# Reading a nanobody interface, mutant by mutant

Our target is a DNA polymerase beta-like N-terminal domain-containing protein from Chloroflexota.

Target sequence: MENAEIAEVFRKIADMLEARKDNVFKIRAYRKAAESIEALNEPLKNFVRADRLREVPGVGTAIAKKISELVSTGKLGFYDRLKTEASGDNTPKPDSKGEKAR

Starting nanobody, numbered sequentially along the chain: QVQLVESGGGLVQAGGSLRLSCAASRRLDDSLTVAWFRQAPGKEREFVAKILMSRGYTTYGDSVKGRFTISRDNAEYLVYLQMDSLKPEDTAVYYCAARDISVLSDGEEAYDYWGQGTQVTVSS

Modelled complex:
């Protein structure tokens, strides 16, 4: 996986958060993180391996956890939840724990 | 859900060019990655190229880099594979496939939607 691919996931997250009028500072953080990831001169996985994600501009604790999940598993549960909420808002949730739009 | 149909396959001489098209039943929106795979007789299906529909980033398999170009039409209903400097080794059935942009794998198992394929034969 390449830094540009990872950045596009976080850019899409920011777009989905913006569409539902989420917190503007949260939206900006995801966009900054995507920009910073794309600009790195080495693979983002090196930062994950060395526990140095907090050095990446725009990457705080919450985004760092999401990067670690995406890099290690190739998928991101937060993204999947946002996408489901954006496309299927009239679909009954199948035994969810009452997850709210976030 | 998207249905994919490939076209443009055929017989071509070595050194020649061919353009494949992948037609989608709906707009290939920015949540999708579209790829070409190929399968030669007796071999496993191999990754050829991909395009991320979000901003158009492309990636190529090593055996086709510099010779093949993946692109899309402005309406985003078509994805193309321009194949130049064709070799007999490029002879295969070519498949169009799509996956969600968040699934970061080039393995065929990561792709949810597949066309039925188009034959490309490169004669020496």

Every structure and binding outcome here comes from prediction, and nothing has been measured.

## The CDR2 and CDR3 contacts

We begin with Y57F+L104T. In the binder's CDR2, Y57 rests against target A4 and E8 and hydrogen-bonds to E38. In CDR3, L104 lies against target M1 and L70, with a backbone hydrogen bond to G74. The model suggests that the pair lowers affinity relative to the starting design, our first reference. The mutant cannot be placed reliably, but losing either the hydroxyl or the leucine's nonpolar bulk could be responsible.

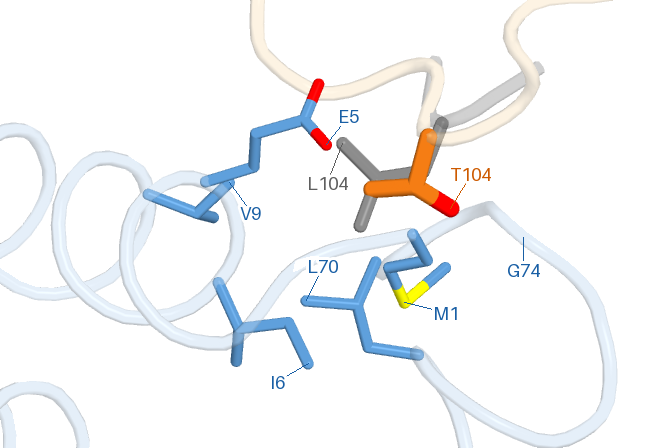
L104T near target M1, L70 and G74, with the old side chain gray, the new one orange and target residues blue. Only one of the repeated predictions is pictured each time, with dashes for its possible hydrogen bonds; the text goes by what most predictions agree on, which may be fewer bonds.

Next is K50E+V103I. Binder K50 forms a salt bridge with target E5, while V103 grazes target G74 and K75. With the reference as baseline, predicted affinity falls sharply. No trustworthy pose emerges, though an acid facing E5 would plausibly turn attraction into repulsion.

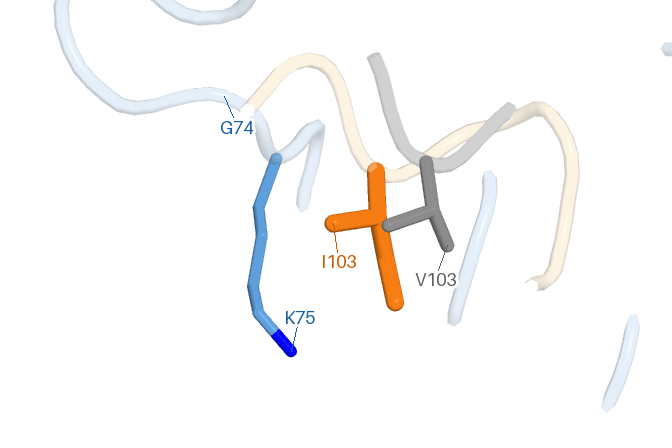
V103I beside target G74 and K75.

Now take S54E+R99K+V103H+L104Y. Binder S54 hydrogen-bonds to target E8, R99 pairs with target E5, and V103 and L104 sit by the target's G74 loop. Judged against the reference, these replacements diminish predicted binding. The pose is uncertain, and an acid beside E8 is only one suspect.

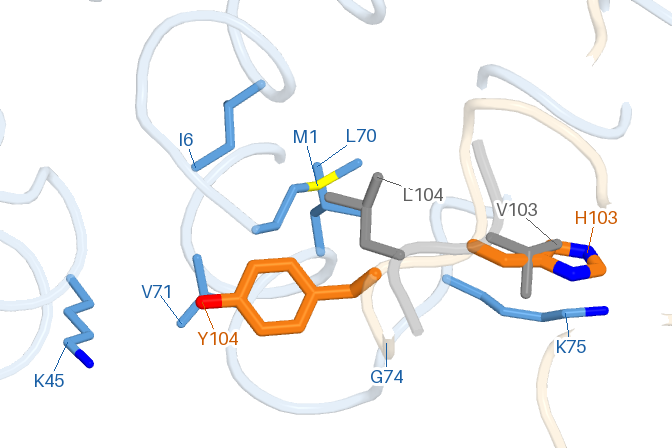
L104Y and V103H near target L70, G74 and K75.

I101V+S102G shortens neighboring CDR3 side chains. I101 brushes target E8, V9 and Y79, and S102 leans on Y79. This mutant likely ranks far above the reference as a binder, so we carry both replacements forward. V101 lightly touches target V9, K12 and Y79, while G102 skims V9, L70, G74 to L76 and Y79. Binder L104 gains packing against target I6 and G74. Less bulk may let the loop settle closer, although neither replacement is tested alone.

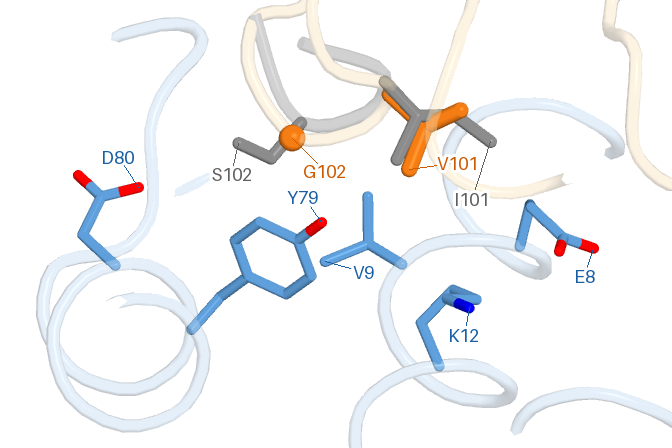
S102G and I101V near target V9, K12 and Y79.

V103A trims the binder valine that grazes target G74 and K75. After this replacement, the target is expected to be bound about as well as by the reference, which we keep. Alanine still brushes G74, suggesting that the valine's extra carbons contribute little.

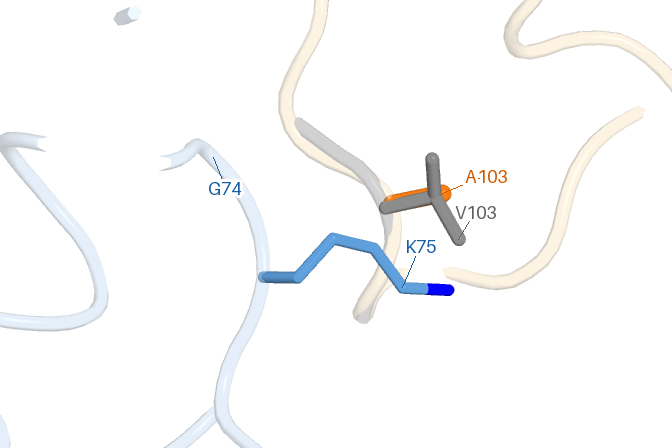
V103A beside target G74 and K75.

## Around the target's K12, E8 and K83

In S31E+G102H, we replace a CDR1 serine that lightly touches target K12 and K83, along with the glycine skimming Y79. The mutant performs far worse than the reference in prediction. E31 forms a salt bridge with target K83, and H102 meets Y79 and hydrogen-bonds to D80. However, binder D100 loses its hydrogen bond and packing with Y79, so the new contacts may come at the expense of more useful ones.

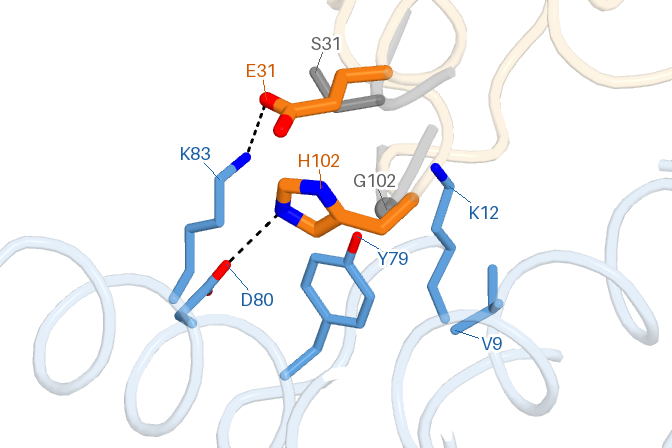
G102H and S31E near target Y79, D80 and K83.

K50Y+S54N changes the binder lysine paired with target E5 and the serine bonded to target E8. The model suggests much weaker affinity than the reference has. There is no dependable pose to inspect, but as with K50E, the positive charge facing E5 is gone.

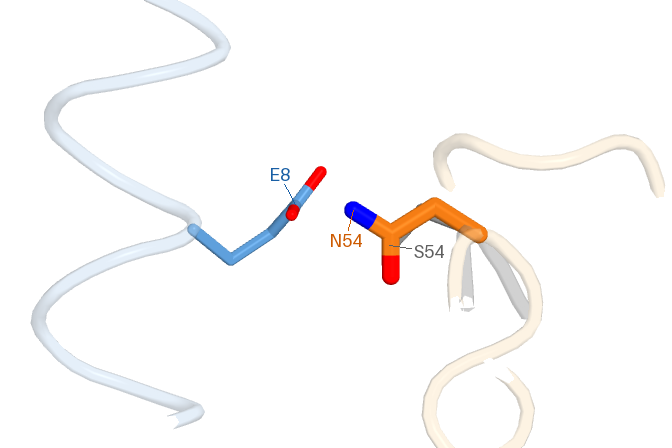
S54N beside target E8, with the mutant overlaid on the earlier design's pose.

S31Y+D100W brings in aromatic rings. Binder S31 sits near target K12 and K83, while D100 hydrogen-bonds to target Y79 and forms a salt bridge with K83. Relative to the reference, computed affinity drops steeply. The binder shifts, with Y31 against K12 and W100 against K83. Tryptophan cannot supply the aspartate's charge, which may explain part of the loss.

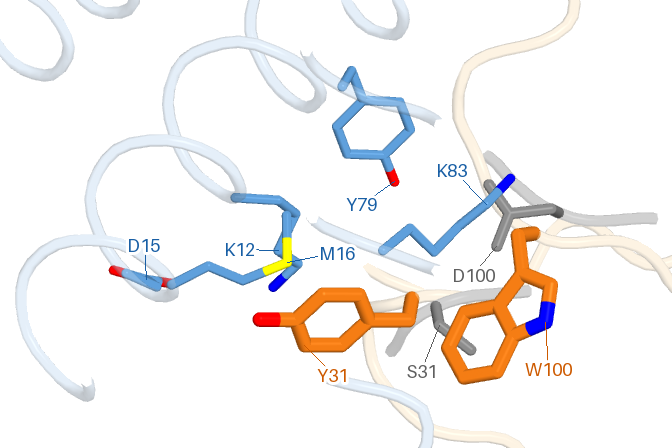
D100W and S31Y near target K12, Y79 and K83.

## The CDR3 flank and the target's first helix

D112A removes a CDR3 acid that has no steady contact with the target. Judged against the reference, it improves predicted binding, and this mutant becomes the new reference. A112 makes no steady contact either. Elsewhere, binder T33 gains a hydrogen bond to target E5, and K50 and L52 reach target M1, while a few other contacts lapse. The effect looks indirect, perhaps through loop shape or less negative charge approaching an acidic helix.

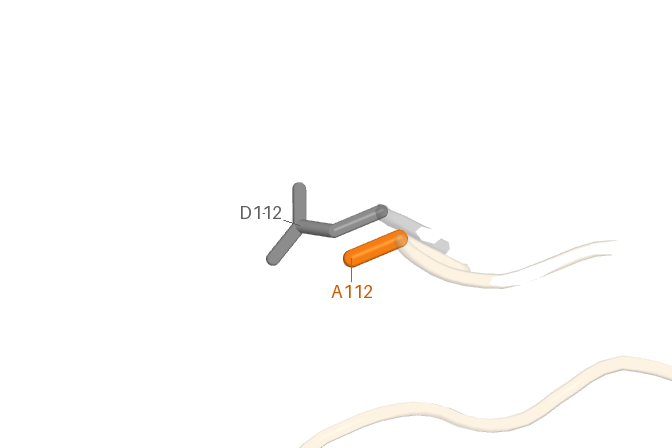
D112A, with no target residue close enough to be drawn.

Consider L52G+R99K+D100E+G102S. Binder L52 covers target M1, A4 and E5, R99 pairs with E5, D100 holds Y79 and K83, and G102 skims Y79. The mutant likely ranks far below the reference as a binder, and its placement is unresolved. Both charges survive, so altered reach, lost leucine packing or the restored serine could each be the cause.

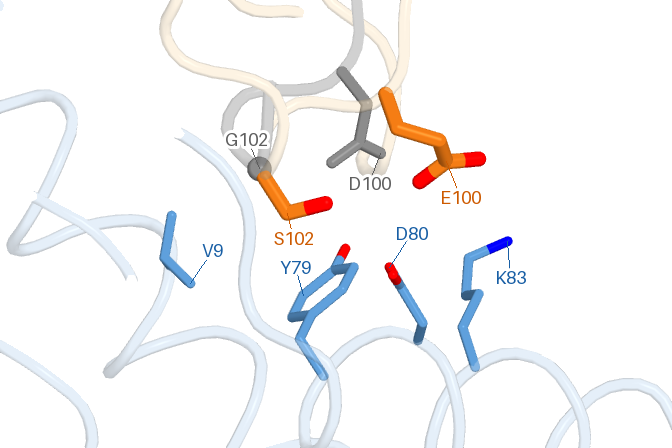
G102S and D100E near target V9, Y79 and K83.

T33N replaces the CDR1 threonine that hydrogen-bonds to target E5. The target is now expected to be bound far less well than by the reference. N33 still makes that bond, but binder K50 and L52 lose target M1, and L52 also loses A4. Side-chain shape may matter more here than hydrogen bonding, with asparagine disturbing its neighbors' fit.

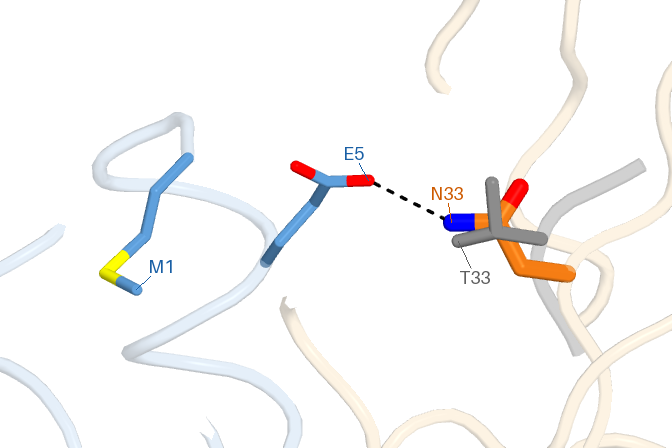
T33N near target M1 and E5.

D29Q+T33V+M53W+E108P revisits that threonine bonded to target E5, together with binder positions that make no steady target contact. In prediction it performs better than the reference, and we adopt the whole set. V33 rests against target E5, binder V101 also reaches E5, and S31 settles against target K12. Q29, W53 and P108 still lack steady contacts. Valine keeps threonine's branched shape, and more acids are removed, but we cannot assign the credit.

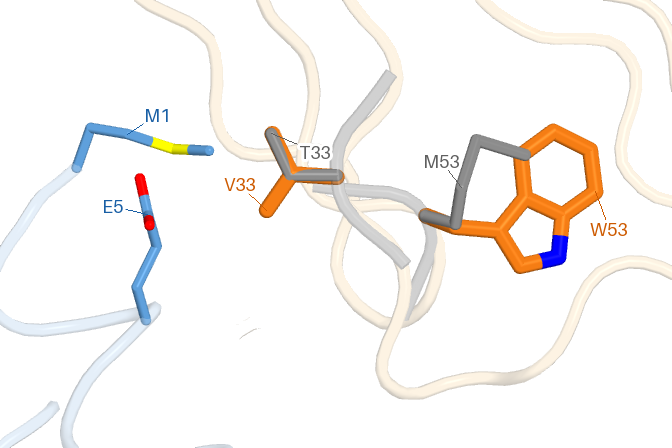
T33V and M53W near target M1 and E5.

## The surface from M1 to E38

L52R puts a charge where the binder's leucine covers target M1, A4 and E8. The model suggests that affinity ends up far below the reference's. The pose shifts, and R52 lies against target A4 and E5 without forming a salt bridge. Binder V33 loses E5 and K50 loses M1. Despite the nearby acids, this spot seems to suit compact nonpolar packing.

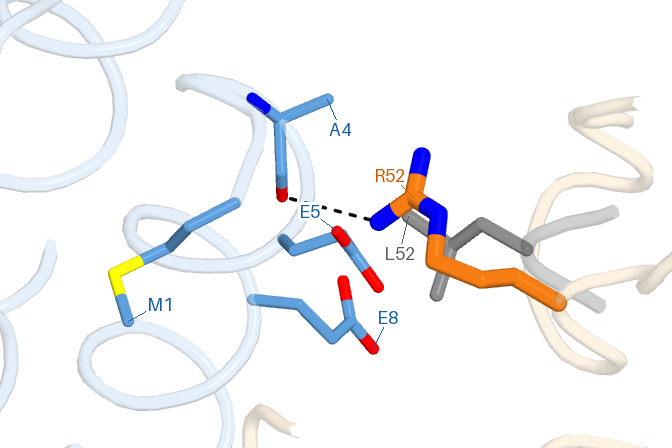
L52R near target M1, A4, E5 and E8.

Next comes I51Y+R55V. Binder I51 just brushes target M1, while R55 forms a salt bridge with target E38 despite lying close to the like charge of R11. Against the reference baseline, predicted affinity drops heavily. Y51 has no steady contact, and V55 only grazes target E8 and R11. Losing the E38 bridge plausibly outweighs any relief from repulsion, though the tyrosine may also interfere.

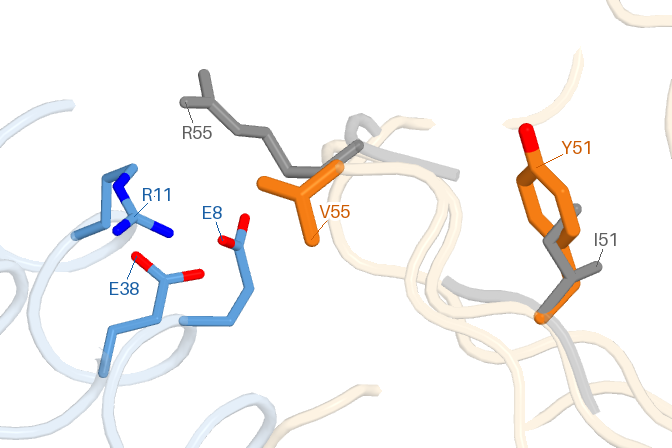
R55V and I51Y near target E8, R11 and E38, with the old binder overlaid on the new pose.

R99Q neutralizes the CDR3 arginine paired with target E5. Judged against the reference, it greatly diminishes predicted binding. Q99 finds no steady partner, and binder K50, L52 and T59 all lose target M1. Because this replacement comes alone, it is good evidence that the arginine matters, probably by anchoring the surrounding fit on E5.

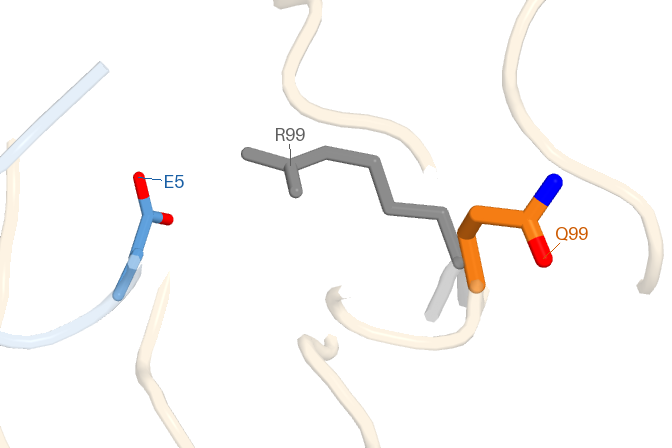
R99Q beside target E5.

R55K+Y57A+R99Y+D100P changes the binder's R55 and Y57, both bonded to target E38, along with R99, paired with E5, and D100, bonded to Y79 and K83. The mutant likely ranks far below the reference as a binder. No reliable pose is found, and with several anchors altered together we cannot single one out.

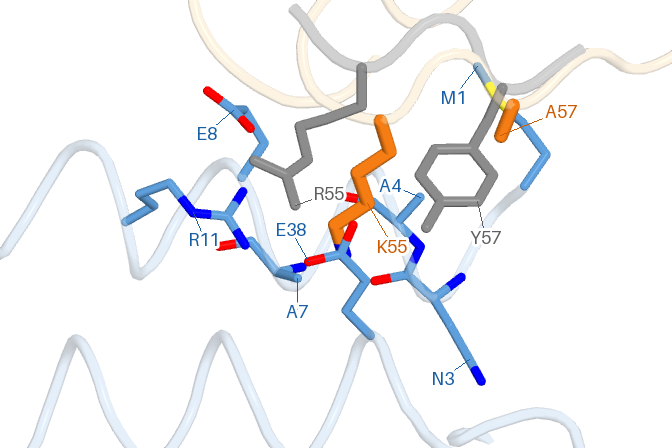
R55K and Y57A near target A4, R11 and E38, with the mutant overlaid on the earlier design's pose.

In K50R+I51F+Y57M+R99H, the binder's K50 and R99 start out paired with target E5, I51 brushes M1, and Y57 contacts A4 and E38. The target is expected to be bound much more weakly than by the reference. The pose is again uncertain, but methionine lacks tyrosine's hydroxyl, and a mostly neutral histidine would be a poor substitute for arginine.

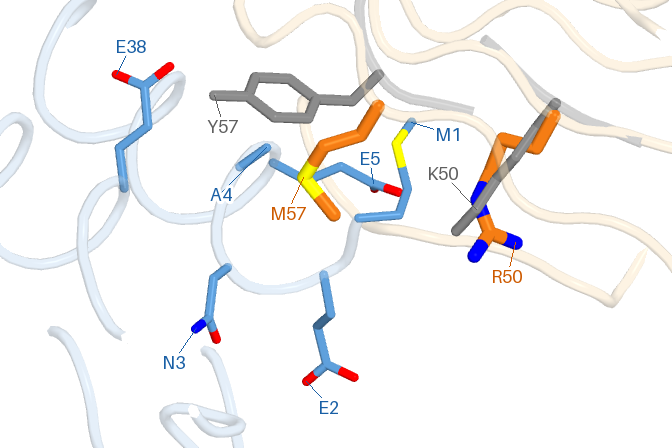
Y57M and K50R near target A4, E5 and E38, with the mutant overlaid on the earlier design's pose.

T58I replaces a CDR2 threonine that only grazes target M1. In prediction, the mutant performs on par with the reference, which stays in place. I58 makes the same glancing contact, so this position probably contributes little to the interface.

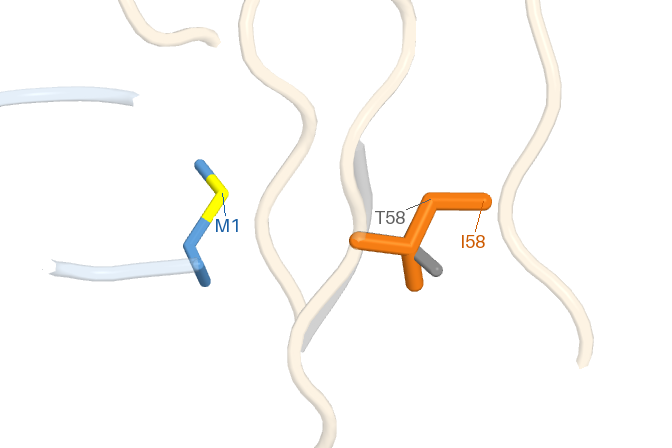
T58I beside target M1.

## The whole interface

Our best design carries D29Q+T33V+M53W+I101V+S102G+E108P+D112A. It is predicted to bind far better than the starting nanobody, and its interface is modelled with confidence.

Final sequence: QVQLVESGGGLVQAGGSLRLSCAASRRLQDSLVVAWFRQAPGKEREFVAKILWSRGYTTYGDSVKGRFTISRDNAEYLVYLQMDSLKPEDTAVYYCAARDVGVLSDGPEAYAYWGQGTQVTVSS

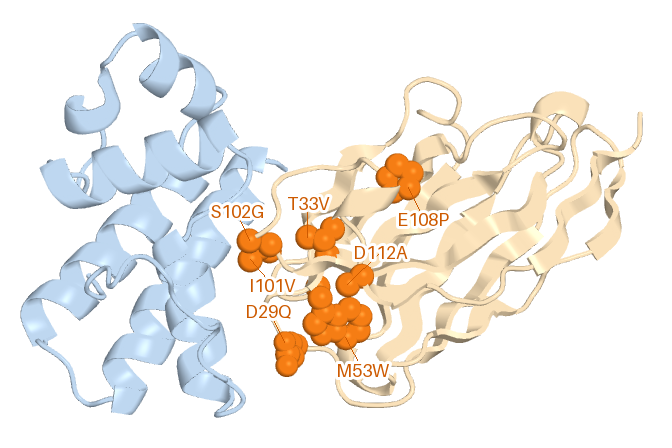
The final complex, with the target pale blue, the binder pale orange and side chains that differ from the start as orange spheres.

So what does this target want? The predictions favor positive charge facing its E5, supplied by binder K50 and R99, with the clearest evidence for R99. They also favor keeping R55 and Y57 on target E38, a small hydrogen-bonding S54 at target E8, and an aspartate at binder position 100 for target Y79 and K83, although these were only changed in combination.

Around those polar anchors, the predictions favor close nonpolar packing: binder L52 over target M1, A4 and E8, the small branched V33 and V101 against the first helix, and L104 against target I6, L70 and G74. A glycine at binder position 102 appears to suit the tight approach to target Y79. Binder positions 58 and 103 tolerate modest changes, and shedding acids outside the contact surface may help, as D112A suggests.

What the predictions disfavor is removing the charges that face target E5, putting arginine at binder position 52 or asparagine at 33, and, less certainly, adding bulk at 100 or 102. A new salt bridge or hydrogen bond seems worth having only if the surrounding fit survives.